# Designing a minibinder against a DUF952 domain-containing protein

A surface rich in alanine and glycine offers a binder few large side chains to grip, and the polar groups scattered across it must give up water if they are covered. This is the problem posed by a site on the DUF952 domain-containing protein from Hyphomicrobiales, approached here with a 65-residue minibinder. All structures are computed rather than measured, so every effect on binding is a prediction.

Target sequence: MRILYKILAADQWDAAQAVGLFTGSAVDVADGFIHLSTAGQMRETAARHFAGQDGLVLVGFREEDLPNLRWEPSRGGDLFPHVYGAIDTALAVSVDPLPLEGGAHRFPRGAA

Starting binder sequence: QKNEEEEEREREKREVEENIKMLERAYEKAKKLIKQGKGNDALKLALKEIEAYLKYLRKKRKYFQ

Modelled complex:
Amino acid sequence: MRILYKILAADQWDAAQAVGLFTGSAVDVADGFIHLSTAGQMRETAARHFAGQDGLVLVGFREEDLPNLRWEPSRGGDLFPHVYGAIDTALAVSVDPLPLEGGAHRFPRGAA
Amino acid sequence: QKNEEEEEREREKREVEENIKMLERAYEKAKKLIKQGKGNDALKLALKEIEAYLKYLRKKRKYFQ
Repeated sequence: MRILYKILAADQWDAAQAVGLFTGSAVDVADGFIHLSTAGQMRETAARHFAGQDGLVLVGFREEDLPNLRWEPSRGGDLFPHVYGAIDTALAVSVDPLPLEGGAHRFPRGAA
Repeated sequence: QKNEEEEEREREKREVEENIKMLERAYEKAKKLIKQGKGNDALKLALKEIEAYLKYLRKKRKYFQ
């Protein structure tokens, strides 16, 4: 029932859809798993890692649809969702623009 | 306890094998699109990322053998 989110460049998502598979951002590849965020985590993720960037999308996935999903603590002890593998792009249940407005990203109303 | 470790290792091996299959299919689709003149910079980058991920997973697969 919970939706988990990925923030990425729109052109990267378009390329993933063209081949049917999302393999992760550069950070994801380096870490060996795809970083996702809960609705409660995604605004901080945008502020910390995507500040000032435009051309972004917010892609939602149903938690129960994701294979190889693990909830793992970060150094702060909070649990973050990690997918150990690539994600079939057909599993996306939403793709919304994440525009930069007024120095912060505007999140879609249904993603909260 | 030893069975739990063996089950975890076998699950990881299966995950790696399934991902290799998905990546190989995506690789072929990317190559086809590029040959058809439909490759932009993002698709070419995606192809490079697929290649790197395949190399990583194939190395990881050897660890389970």

The binder has two helices. The first runs across target A18, V19 and L21 and reaches target N68, R70, G85 and A86, while the second rests against target D11 and T23. Each step changes the best binder so far, called the incumbent, and is compared with it.

Step 1. The change is Y to F at position 53, where the second-helix tyrosine lies against target T23. The predicted result is that binding is unaffected. F53 keeps the contact, which suggests that the hydroxyl adds little here. The starting design remains the incumbent.

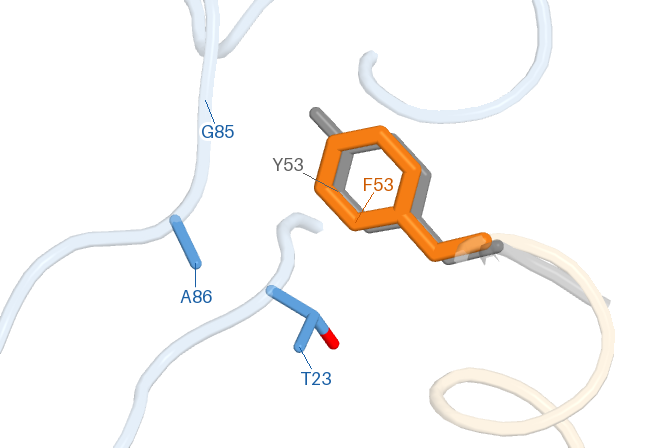
Y to F at position 53, with the old side chain in gray, the new one in orange and target T23, G85 and A86 in blue. In every panel, a dashed line is a polar contact in that particular model; some don't hold up in repeat predictions, and the text doesn't count them.

Step 2. Three changes come together: Q to S at position 1, A to H at position 46 and Y to F at position 53. The binder's terminal Q1 has no stable contact, while on its second helix A46 grazes target A15 and Y53 meets target T23. Compared with the incumbent, the set produces tighter predicted binding, and all three changes are carried forward. H46 fits against target A15, A16 and T23 and forms a hydrogen bond to the backbone of target L21. F53 adds target G85 and A86, and S1 stays free. Histidine plausibly helps by filling space while pairing with a polar backbone group, although this step does not isolate it.

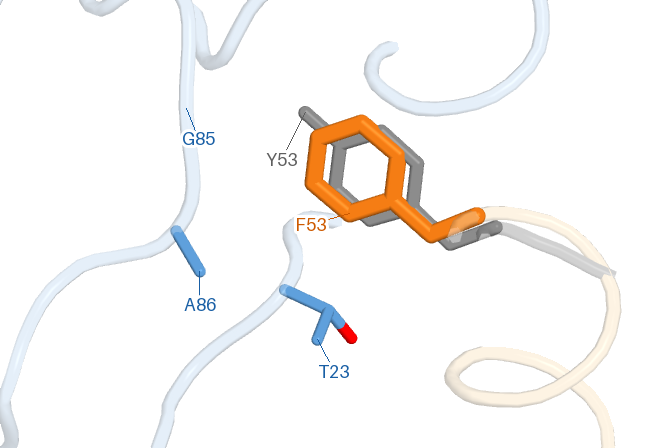
Y to F at position 53, shown with target T23, G85 and A86.

Step 3. L to E at position 45 replaces a second-helix leucine that has no lasting contact with the target. The modeled interface is plausibly as stable as before. E45 also makes no contact, so its charge can probably stay in water. The incumbent keeps leucine.

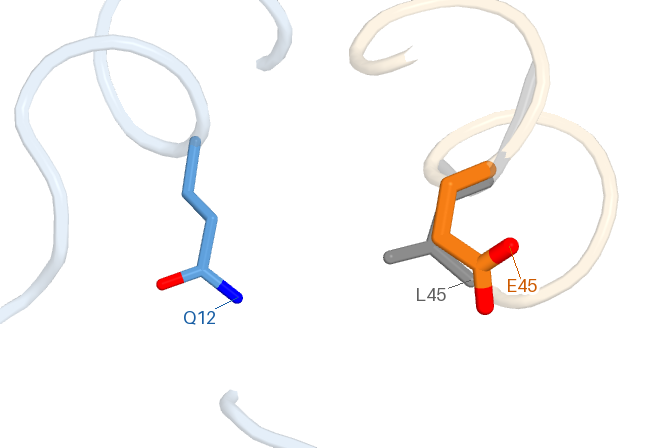
L to E at position 45, near target Q12.

Step 4. E to R at position 7 reverses the charge of a first-helix residue that lies away from the target. With arginine present, the binder's grip is predicted to hold steady. R7 finds no partner on the target either, and the change is not kept.

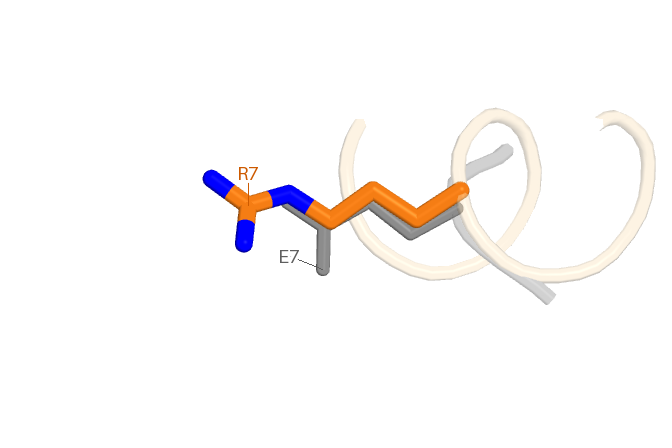
E to R at position 7, with no target residue close enough to draw.

Step 5. This step combines E to L at position 15, A to W at position 30 and A to Q at position 42. On the first helix, E15 contacts target N68 and A30 brushes target V19; on the second, A42 sits against target D11. Binding is expected to decrease sharply relative to the incumbent, which stands. The variant cannot be placed reliably on the target, so its contacts are unknown. Larger side chains may not fit where the alanines approach the target, but no single change can be blamed.

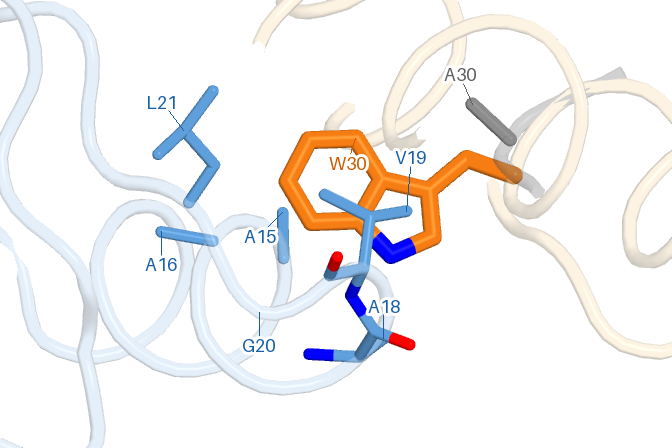
A to W at position 30, with the variant laid onto the earlier design's pose beside target A15, A16, A18, V19, G20 and L21.

Step 6. Y to F at position 56 removes the hydroxyl from a second-helix tyrosine with no consistent target contact. The modeled complex suggests that binding does not change. F56 now meets target G32, but touching a glycine may bury too little surface to matter. Tyrosine stays.

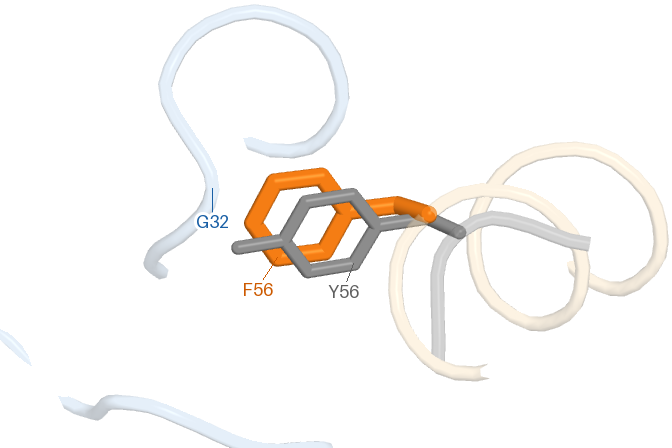
Y to F at position 56, beside target G32.

Step 7. K to V at position 21 alters a first-helix lysine that does not engage the target. On balance, computed binding is unaffected. The binder's V21 is likewise clear of the interface, with no target surface to cover, and is not adopted.

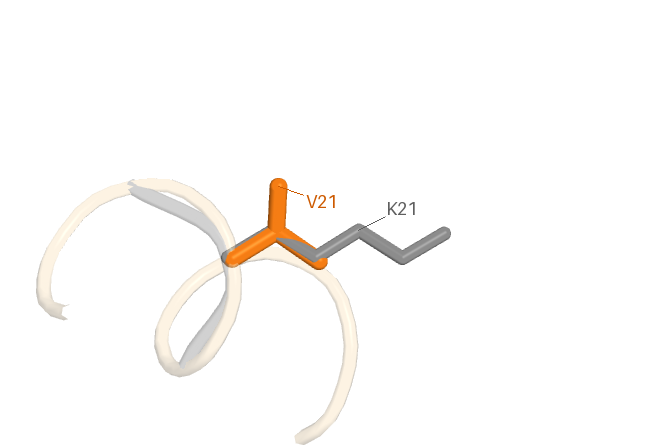
K to V at position 21, with no target residue near enough to show.

Step 8. The change is E to L at position 49, where the second-helix glutamate only skims target Q12, T23 and G24. Set against the incumbent, it gives tighter predicted binding, and the variant becomes the new incumbent. L49 settles against target S25 and A26. Along the same helix, A42 gains a backbone hydrogen bond to target Q12, L45 meets that same glutamine, and Y56 reaches target G32. A likely explanation is that leucine is easier to bury than an unpaired carboxylate and lets the helix seat more fully.

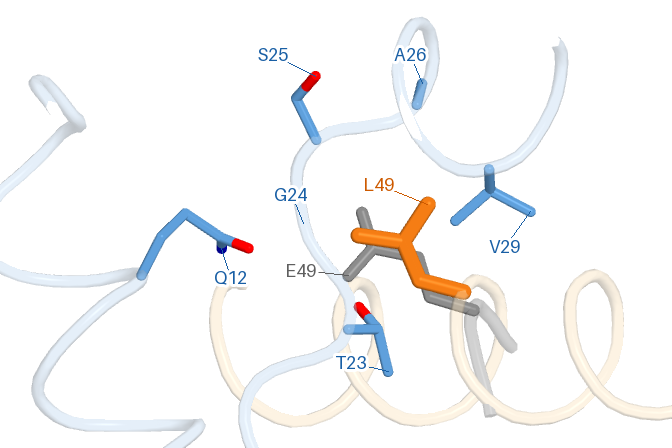
E to L at position 49, among target Q12, T23, G24, S25, A26 and V29.

Step 9. R to K at position 25 exchanges a first-helix arginine that has no regular partner on the target. In the model, the interface is plausibly just as stable afterward. K25 preserves the positive charge and also stays off the target, which probably explains the result. Arginine is retained.

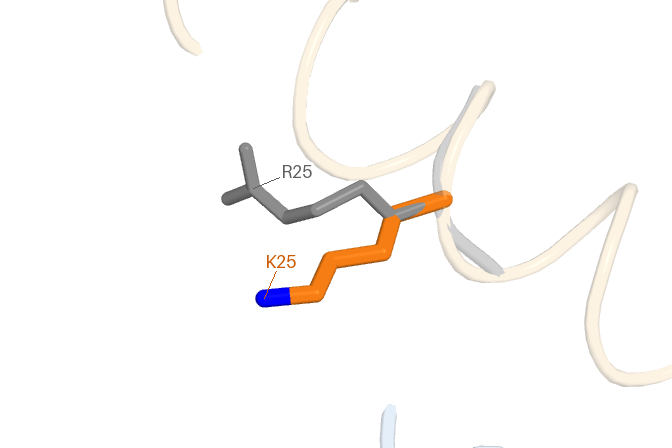
R to K at position 25, with no target residue within drawing range.

Step 10. H to S at position 46 replaces the ring that contacts target A15, A16 and T23 and bonds to the backbone of target L21. With serine there, the binder's hold is predicted to loosen. S46 makes only glancing contact with target Q12, A15 and A16, and a new contact between binder L49 and target V29 does not compensate. Serine can form hydrogen bonds, but it appears too short to reach the same backbone or fill the space. This single change supports the value of H46, which stays.

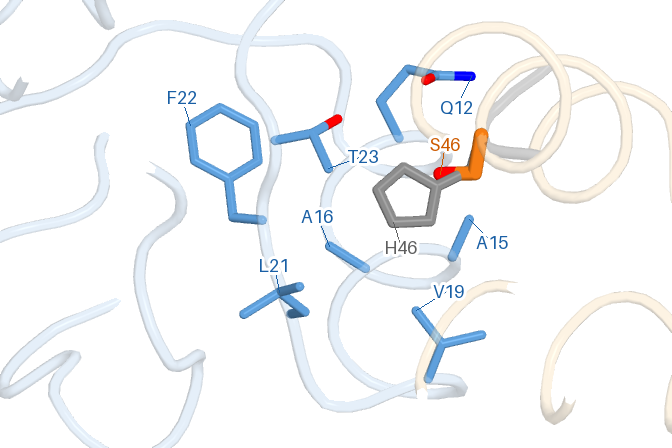
H to S at position 46, with target Q12, A15, A16, V19, L21, F22 and T23.

Step 11. E to W at position 12 replaces a first-helix glutamate that lightly touches target R70. Binding is expected to stay level with the incumbent. W12 lies against target Y84, but an aromatic contact at the edge of the site may only repay the cost of leaving much of the ring exposed. The change is dropped.

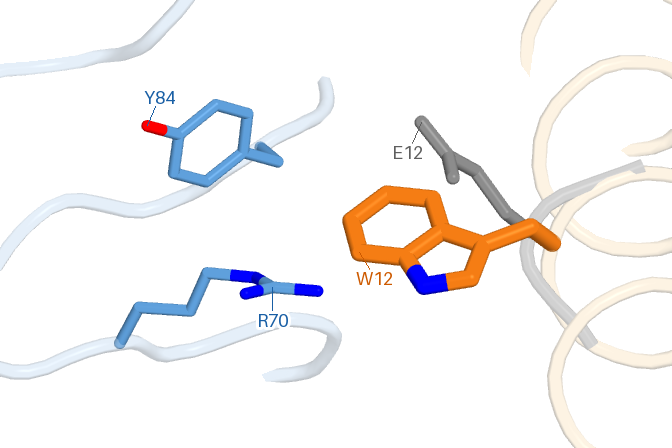
E to W at position 12, near target R70 and Y84.

Step 12. The changes are M to L at position 22, Q to E at position 36 and Y to F at position 56. On the first helix, M22 rests on target L21 and Q36 has no stable contact; on the second, Y56 meets target G32. The modeled complex points to no change in binding. L22 only grazes target L21, E36 stays free and F56 keeps the glycine contact. Target V19 loses binder A26 and gains binder H46, so the small shifts may cancel. None of the changes is kept.

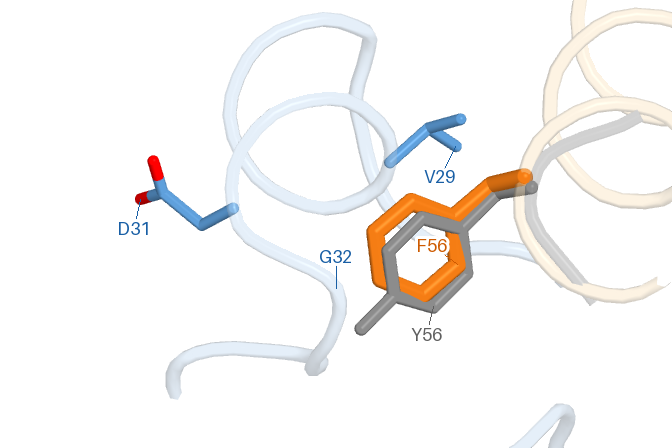
Y to F at position 56, with target V29, D31 and G32.

Step 13. E to L at position 51 removes a second-helix charge that makes no sustained target contact. The overall prediction is unaltered binding. L51 makes no contact either, so the substitution that helps at position 49 seems to need a target surface to cover. Glutamate stays.

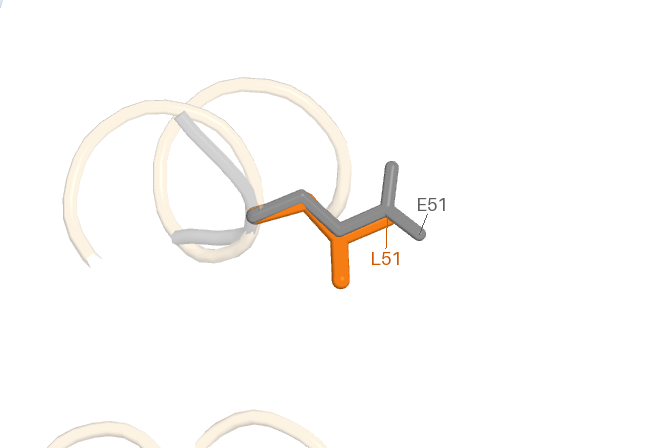
E to L at position 51, with no target residue close enough to appear.

Step 14. This step joins M to L at position 22, N to T at position 40 and H to L at position 46. M22 contacts target L21, and N40, in the binder's connecting loop, is free. H46 lies against target A15, A16 and T23 and bonds to the target backbone. Relative to the incumbent, the combination produces far looser predicted binding and is discarded. No dependable bound arrangement emerges, so contacts cannot explain the result. Losing histidine is a reasonable suspect given step 10, but the other changes may contribute.

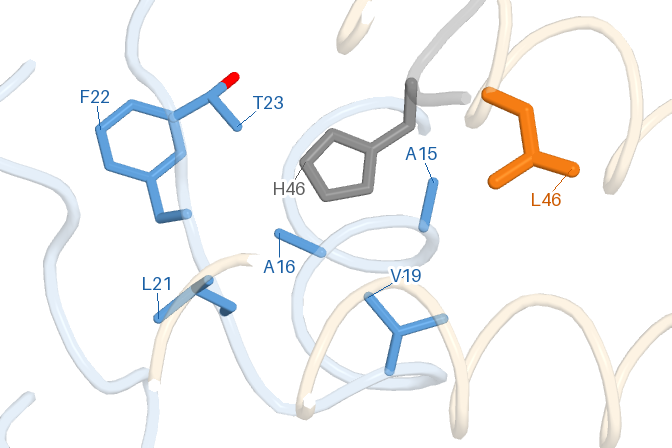
H to L at position 46, with the variant overlaid on the earlier design's pose beside target A15, A16, V19, L21, F22 and T23.

Step 15. The changes are A to I at position 30, L to H at position 45 and I to H at position 50. A30 brushes target V19, L45 contacts target Q12, and I50, on the second helix, skims target T23. The computed interface is plausibly less stable, and the incumbent stands. Each new side chain sits against its predecessor's partner, binder N19 gains a hydrogen bond to the backbone of target Y84, and binder L23 reaches target T23. However, binder A26 loses target V19, and binder L43 and H46 both lose target A15. The new side chains may push the helices out of their earlier fit, though their effects cannot be separated.

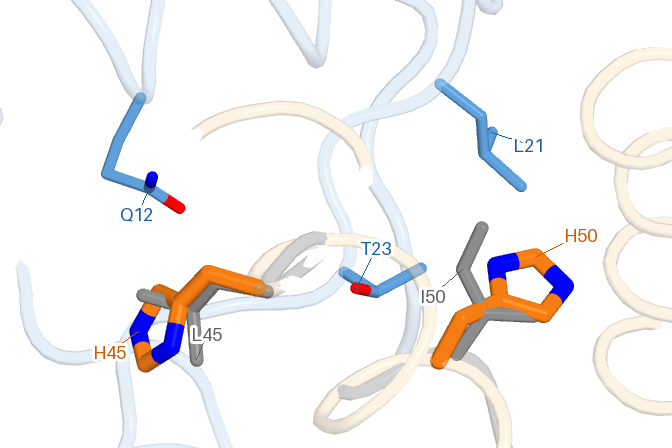
I to H at position 50 and L to H at position 45, with target Q12, L21 and T23.

Step 16. M to L at position 22 is made alone, replacing the methionine that rests on target L21. With leucine in place, the binder's hold is expected to stay the same. As in step 12, that contact becomes marginal and target V19 trades binder A26 for binder H46. The position appears to tolerate either nonpolar side chain, and methionine is retained.

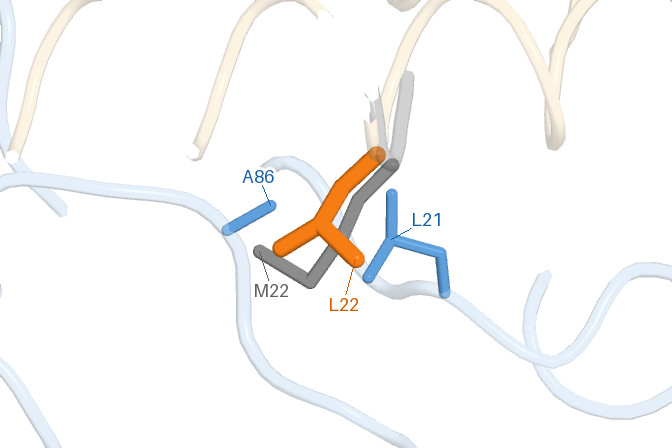
M to L at position 22, beside target L21 and A86.

Step 17. This step combines M to L at position 22, H to L at position 46 and Y to F at position 56. M22 meets target L21, Y56 meets target G32, and H46 contacts target A15, A16 and T23 while bonding to the backbone of target L21. Binding is expected to decrease relative to the incumbent, which is kept. L22 and F56 retain their partners. L46 lies against target A15 and V19, but its side chain cannot form the hydrogen bond. Binder A42 and L45 lose their links to target Q12, although binder L23 and I50 gain target T23 and binder L49 gains target V29. Because the changes at positions 22 and 56 are neutral in earlier steps, losing histidine is the likeliest cause.

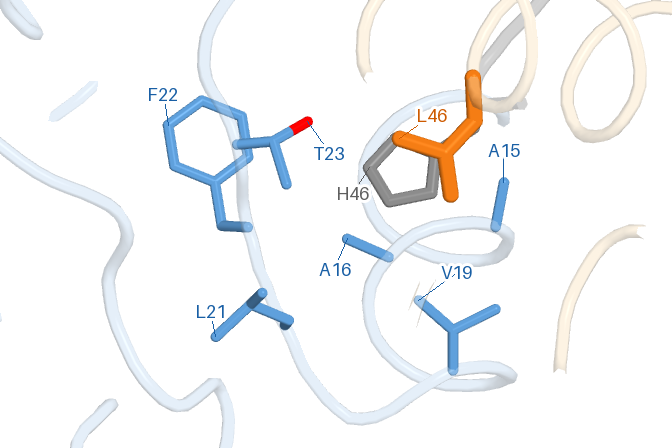
H to L at position 46, among target A15, A16, V19, L21, F22 and T23.

The best design is the incumbent from step 8, whose predicted binding is far better than that of the start and whose interface is modeled with confidence. It carries Q to S at position 1, A to H at position 46, E to L at position 49 and Y to F at position 53.

Final binder sequence: SKNEEEEEREREKREVEENIKMLERAYEKAKKLIKQGKGNDALKLHLKLIEAFLKYLRKKRKYFQ

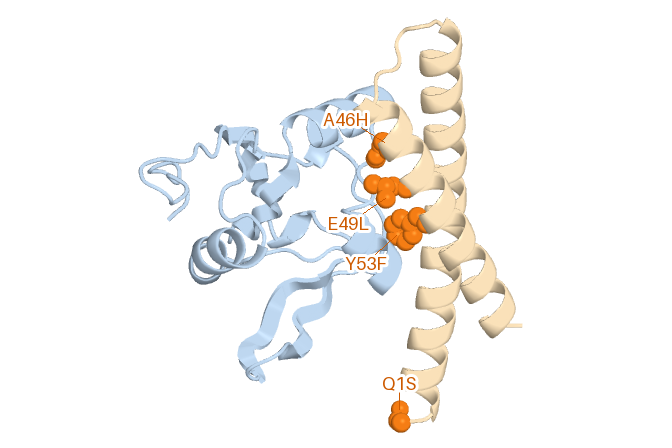
The whole final complex, with the target in pale blue, the binder in pale orange and the side chains that differ from the start as orange spheres.

For this target, the predictions favor histidine at binder position 46, where it both covers target A15, A16 and T23 and bonds to the backbone of target L21. They favor leucine over glutamate at position 49, facing target S25 and A26. An aromatic ring at position 53 covers target T23, V29, G85 and A86, although removing its hydroxyl alone brings no predicted gain. On the first helix, binder M22, L23, A26, K29 and L33 supply largely nonpolar contact with target A18, V19 and L21, and binder N19 bonds to the backbone of target A86. Of these first-helix positions only 22 is varied, and it accepts leucine too.

The predictions disfavor serine and probably leucine at position 46. They also suggest caution with larger side chains at positions 30 and 42 and histidines at 45 and 50, though that evidence comes only from combined changes. Substitutions away from the interface and extra aromatic contacts at its edge bring no predicted benefit.